# Editing a nanobody against an Apple domain-containing protein

The starting design was a 120-residue nanobody modelled against an Apple domain-containing protein from Araneoidea. Every structure and outcome here is a computed prediction, and none was measured experimentally.

Target: MILNRPFIFTDSPCHRQWSFDRIPGVQLFGYDDKPLSNIESRDVCLEKCNIEDSFVCRSARYDRLKKTCVLSRHDRRTAPEAFRKSLRQVEYLENQCVTGGKHVH

Starting nanobody: QVQLQESGGGLVQAGGSLRLSCAASGSILGIVLSGWYRQAPGKQRELVAAIPRSGRINYANSVKGRFTISRDNAANTVYLQMNSLKPEDTAVYYCNVVQRLPNGFYQSYWGQGTQVTVSS

Folding the sequences together gives this model.
């Protein structure tokens, strides 16, 4: 059985592990950098963000009903004014594994 | 539309090897990412390996050093060489590709999956 928290480090907790903060019913408006269709689950959406190589993927939005996953180079810190309640049944997924080195890419 | 045809699954003893293939056909222009995912009973589908058209190859930590993803662009086929197989690798393995569409949206496609069973 995996421990209940995958990350316990004081520096980047996700050097080879993934950690996302999940907030249902909110989204980051206007920063849809890579909208993906036919994404089977939240976990697949998170993995697409984690492996994204053309920009630093700071957040994703997953719609389980439509099976869509939208990747963004922005999050609550970089675009706080865009972070608002959504009328859609979506999940905001914020990458906790963004490091200073990845910010320059 | 992209059609994916997987092959190479089966039953193998622990320590053995298998090679999975995923052949893409149809409207294959614009494929920017290919990969393999797996799903064991009662678990969510997880990434095994991904190979972009250009850029970094990604592997799950649990398969690094044992599995190798590669691509034959002339045959439009992606391979997963699986060595040193363990019972924990038992799962249905799914091919996935991502295609960039002319409108800037991306479409993901899944194969039907191939069973890999590793006996102890």
């Amino acid at each position: 059985m995996i421990l209940n928290r995958p990350f316990i480090f004081t520096d980047s907790p996700c050097h080879r592990q993934w950690s996302f903060d999940r907030i249902p019913g909110v989204q980051l408006f206007g920063y849809d950098d890579k909208p993906l269709s036919n994404i089977e689950s939240r976990d697949v959406c998170l993995e697409k963000c984690n492996i994204e190589d053309s920009f630093v993927c700071r957040s994703a939005r997953y719609d389980r009903l439509k099976k869509t996953c939208v990747l963004s180079r922005h999050d609550r810190r970089t675009a706080p004014e865009a972070f608002r309640k959504s009328l859609r049944q979506v999940e905001y997924l914020e990458n906790q594994c963004v490091t200073g080195g990845k910010h320059v890419h | 539309q992209v059609q994916l045809q997987e092959s190479g699954g089966g039953l193998v003893q622990a320590g053995g090897s298998l090679r999975l293939s995923c052949a893409a056909s149809g409207s294959i222009l614009g494929i920017v990412l290919s990969g393999w995912y797996r799903q064991a009973p009662g678990k969510q589908r997880e990434l095994v390996a991904a190979i972009p058209r250009s850029g970094r190859i990604n592997y799950a930590n649990s398969v690094k050093g044992r599995f190798t993803i590669s691509r034959d662009n002339a045959a439009n086929t992606v391979y997963l060489q699986m060595n040193s197989l363990k019972p924990e690798d038992t799962a249905v393995y799914y091919c996935n590709v991502v295609q960039r569409l002319p409108n800037g949206f991306y479409q993901s496609y899944w194969g039907q999956g191939t069973q890999v069973t590793v006996s102890s």

Numbering runs sequentially along each chain, without an antibody scheme. The binder's CDR3 lay along a target strand, with Y106 and S108 hydrogen-bonding to the backbone of target P35 and S37. Its framework covered a target helix, where binder Y37 and W110 rested against V44, and Y37, along with N96 in CDR3, hydrogen-bonded to K48. CDR2 reached target I51 and D53.

## Trial 1: Q107I

When Q107I was applied to the starting design, predicted binding went down. The CDR3 glutamine had only grazed target S37 and N38, and the isoleucine variant could not be placed reliably. Such light contacts do not explain the loss, and the edit was dropped.

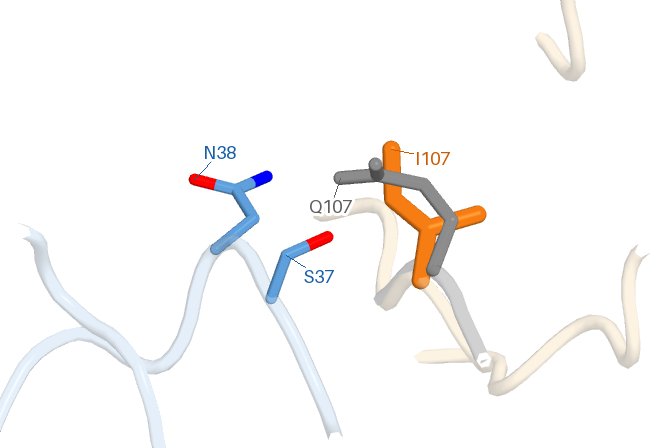
Q107I beside target S37 and N38, with the old side chain gray, the new one orange and target residues blue. Dashes in these pictures mark polar contacts in a single prediction; some don't hold up in repeat predictions, and the text doesn't count them.

## Trial 2: V98N and Q107L

The variant with V98N and Q107L, modelled with the target, seemed a far weaker binder. In CDR3, V98 had lightly touched target L36 and K48, while Q107 lay by S37 and N38. No dependable pose emerged and the blame cannot be divided, so both edits were discarded.

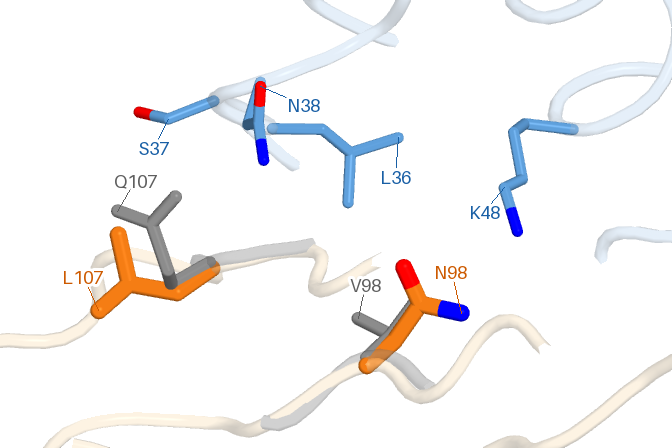
V98N and Q107L laid onto the earlier pose, with target L36, S37, N38 and K48.

## Trial 3: S108Y

S108Y was predicted to bind much worse. The CDR3 serine had paired its backbone with target S37 and hydrogen-bonded to N38, whereas tyrosine left the binding mode uncertain. An aromatic ring may be too bulky so close to the target backbone. Serine stayed.

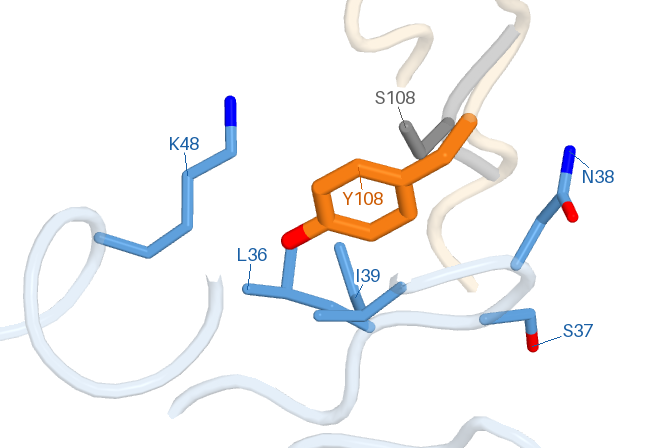
S108Y laid onto the earlier pose, with target L36, S37, N38, I39 and K48.

## Trial 4: G104F

The computed verdict on G104F was a probable loss in affinity. This CDR3 glycine had scarcely met target P35, and the variant had no reliable placement. Glycine permits backbone angles that other residues resist, which the loop may have needed. The edit was rejected.

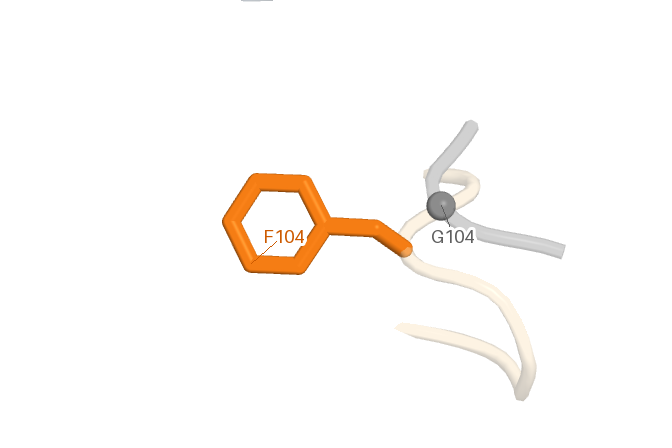
G104F laid onto the earlier pose, with no target residue close enough to draw.

## Trial 5: G104I

With G104I, predicted affinity fell sharply, and the pose was again uncertain. Both replacements for the glycine near target P35 had fared poorly, consistent with a loop needing flexibility or little bulk here. The starting design remained the best so far.

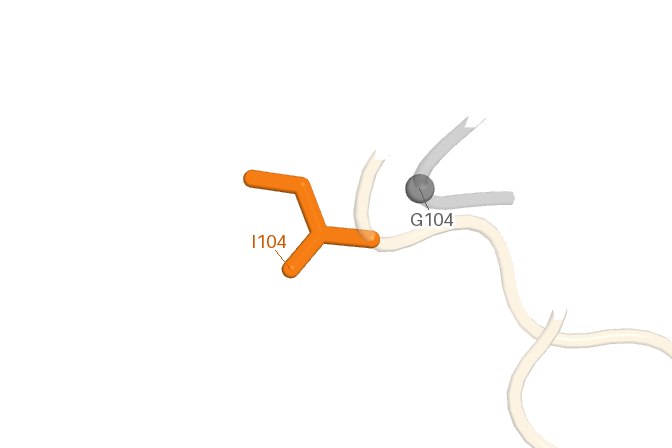
G104I, with no target residue close enough to draw.

## Trial 6: S108G

Once S108G was applied, modelled binding dropped steeply. Glycine removed the hydroxyl that had bonded to the backbone of target N38, and no trustworthy pose remained. Avoiding bulk was apparently not enough, so this position may also need a polar side chain. The edit was dropped.

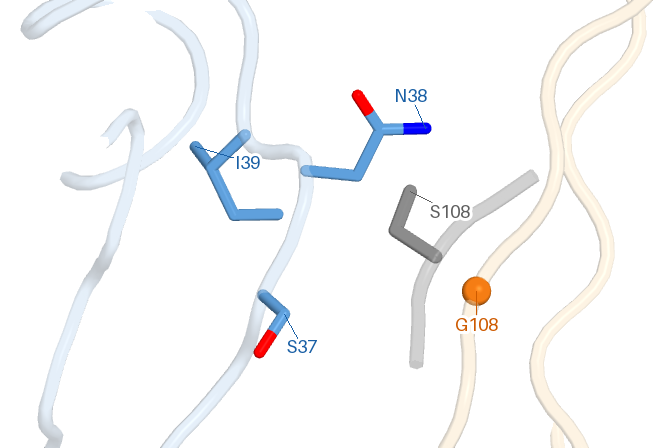
S108G laid onto the earlier pose, with target S37, N38 and I39.

## Trial 7: L33E

The L33E variant seemed a far stronger binder in the modelled complex. The CDR1 leucine had only brushed target K48 and I51, while glutamate formed a salt bridge with K48. Pairing that positive charge probably drove the gain. Binder P52 and S54 also picked up contacts with target D53, as R56 lost its backbone hydrogen bond there. This became the best design so far.

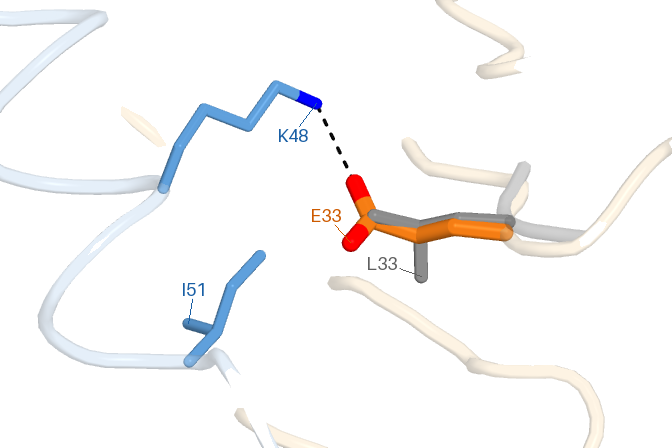
L33E with target K48 and I51.

## Trial 8: S54N and S108F

Together, S54N and S108F were predicted to bind much worse than the L33E design. S54 in CDR2 had hydrogen-bonded to target D53, and S108 had held S37 and N38. The variant could not be positioned with confidence. Phenylalanine echoed the earlier tyrosine result, although S54N may have contributed. Neither was kept.

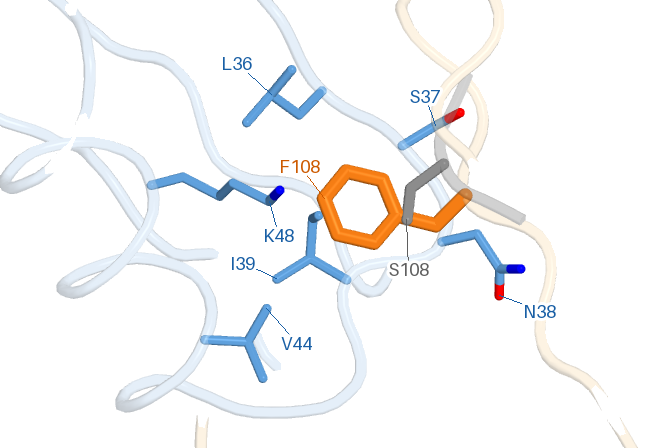
S108F with target L36, S37, N38, I39, V44 and K48.

## Trial 9: S108N

For S108N, the prediction was a probable gain in affinity. Asparagine preserved the backbone bonds to target S37 and N38. It gave up serine's side-chain bond to N38, but bonded to the S37 backbone and to K48, and nestled against I39. A compact amide seems to offer reach without a ring's bulk.

Elsewhere, binder R45 gained a salt bridge with target E40, and backbone hydrogen bonds linked binder L47 to E47 and R56 to D53, while P52 and S54 let go of D53. S108N joined L33E in the best design so far.

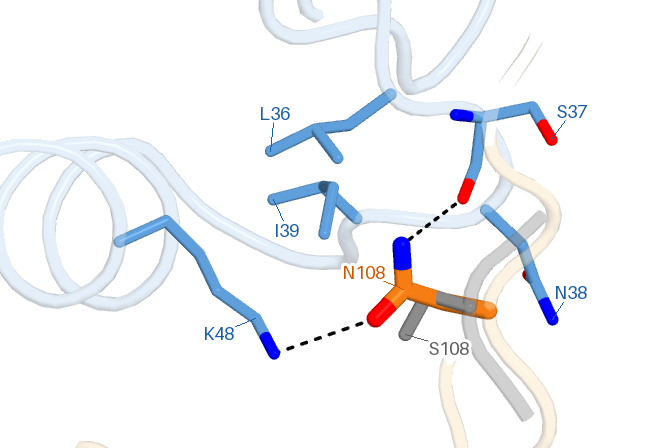
S108N with target L36, S37, N38, I39 and K48.

## Trial 10: V98D

With V98D, computed affinity fell a long way. Where valine had skimmed target L36 and K48, aspartate formed salt bridges with K34 and K48. However, binder Y37 lost its bond to K48, R45 its bridge to E40, and L47 its bond to E47. New contacts from binder E33 to I51, and from P52 and S54 to D53, apparently did not compensate. Burying a polar group here may cost more than it returns, so valine stayed.

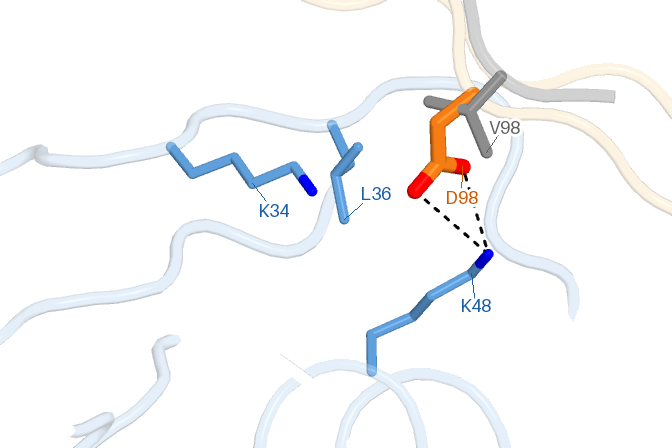
V98D with target K34, L36 and K48.

## Trial 11: P52K and N58F

When P52K and N58F were applied to CDR2, predicted binding went up. Proline had made no lasting contact, whereas lysine lay against target I51 and D53 and hydrogen-bonded to the I51 backbone, despite approaching the like charge of K34. Phenylalanine kept asparagine's contact with I51, offering it a more hydrophobic partner. Binder Y37 gained contact with target E47, and R56 lost its bond to D53. Neither edit can be credited alone, and both entered the best design so far.

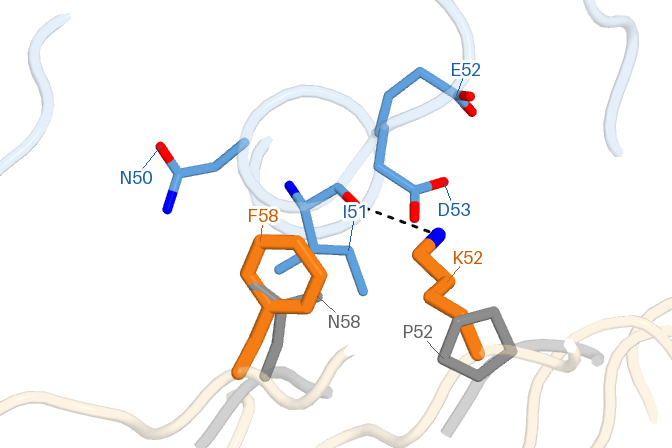
P52K and N58F with target N50, I51, E52 and D53.

## Trial 12: F105I

The modelled F105I variant seemed no different as a binder. Both side chains rested on target P35, suggesting that this CDR3 contact does not require an aromatic ring. With no clear gain, phenylalanine was retained.

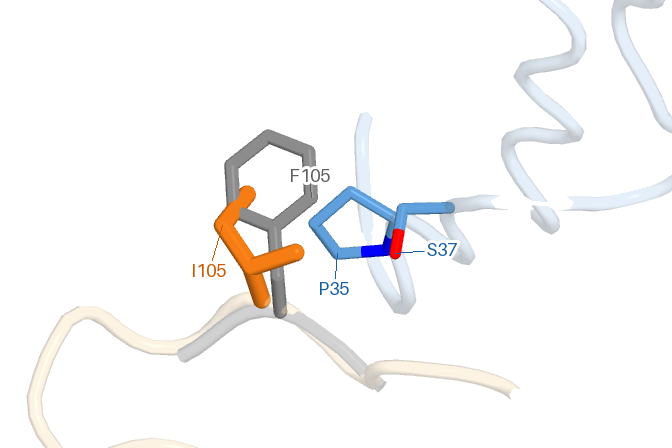
F105I with target P35 and S37.

## Trial 13: V98D

Retried on the design carrying P52K and N58F, V98D was predicted to bind worse. Aspartate bridged to target K48, and binder Y37 again lost its bond to that lysine. Binder R45 left V44, and L47 exchanged its bond to E47 for contact with I51. The added charge may have disturbed K48's existing partners, and it was rejected.

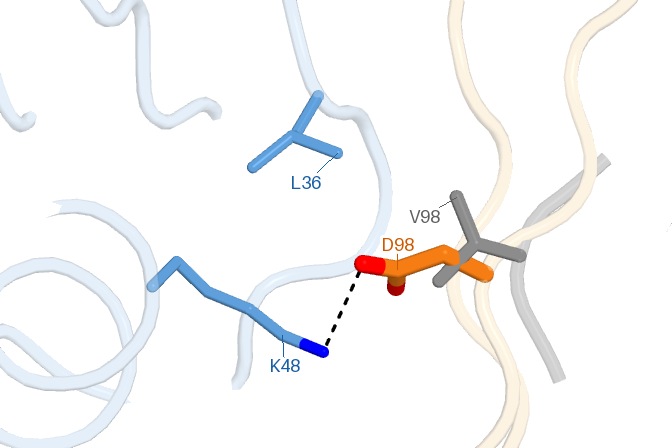
V98D with target L36 and K48.

## Trial 14: E33N

The computed reading of E33N was a likely loss in affinity. The salt bridge to target K48 vanished, and the shorter, neutral asparagine found no stable partner. Binder Y37 also lost contact with E47, while L47 gained I51 and K52 no longer sat close to K34. Like the leucine comparison, this pointed to the value of negative charge here. Glutamate stayed.

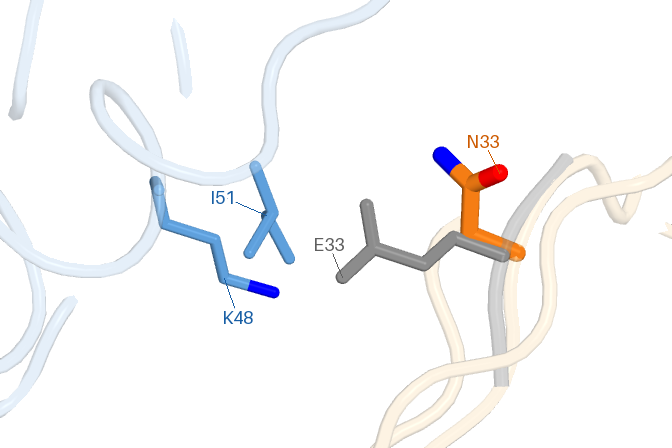
E33N with target K48 and I51.

## Trial 15: R56M

With R56M, predicted affinity stayed about where it was. By now the CDR2 arginine made only glancing contact with target D53, as did methionine, so its charge apparently contributed little. The edit was not carried forward.

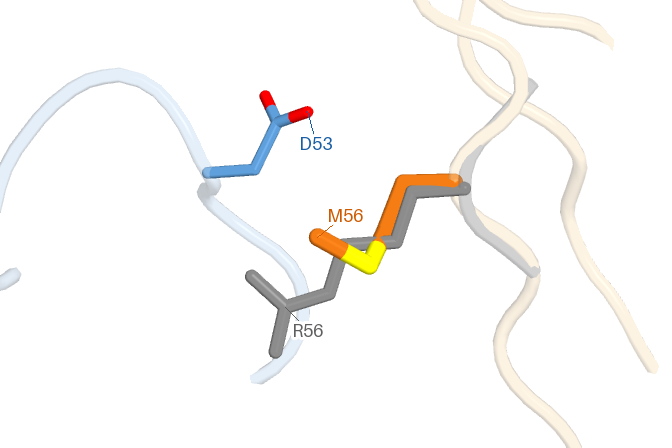
R56M with target D53.

## Trial 16: F58L and N96D

Applying F58L and N96D lowered predicted binding. Leucine still lay against target I51, and aspartate turned the CDR3 hydrogen bond with K48 into a salt bridge, but binder N108 lost its side-chain bond to the S37 backbone. Either reduced hydrophobic cover or excess charge around K48 could be responsible. Both edits were discarded.

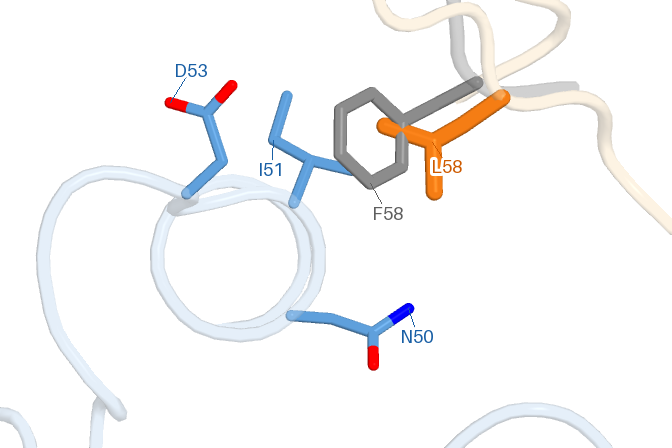
F58L with target N50, I51 and D53.

## The final design

The best design overall came from trial 11 and carried L33E, P52K, N58F and S108N. It was predicted to bind far better than the start, with a confidently modelled interface.

Final nanobody: QVQLQESGGGLVQAGGSLRLSCAASGSILGIVESGWYRQAPGKQRELVAAIKRSGRIFYANSVKGRFTISRDNAANTVYLQMNSLKPEDTAVYYCNVVQRLPNGFYQNYWGQGTQVTVSS

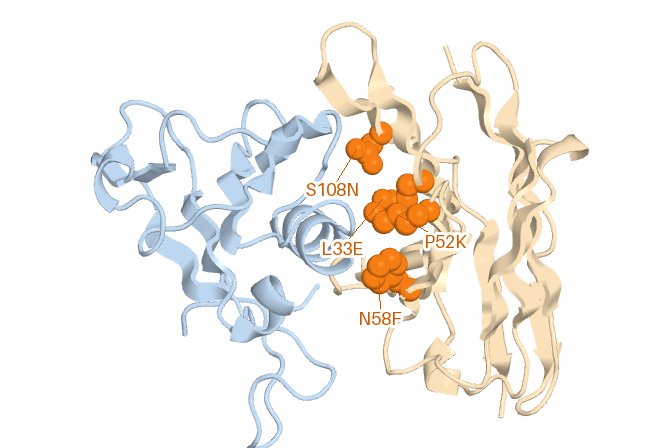
The final complex, with the target pale blue, the binder pale orange and side chains that differ from the start as orange spheres.

## What this target wants from a binder

The predictions favored surrounding target K48 with a glutamate at binder position 33 and neutral hydrogen-bonding partners at Y37, N96 and N108. Further acids at 98, or at 96 alongside F58L, fared worse even though they formed salt bridges.

Along the target strand, the models favored backbone pairing through binder Y106 and N108. Position 108 suited a compact polar side chain, with asparagine ahead of serine, and glycine and aromatic rings best avoided. Binder G104, V98 and Q107 were best left alone despite their light contacts, while 105 accepted either hydrophobic residue tried.

On the helical face, the favored design kept binder Y37, R45 and W110 against target V44, and L47 against E47. It covered target I51 with the lysine and phenylalanine pair at binder 52 and 58, while arginine and methionine served about equally at 56.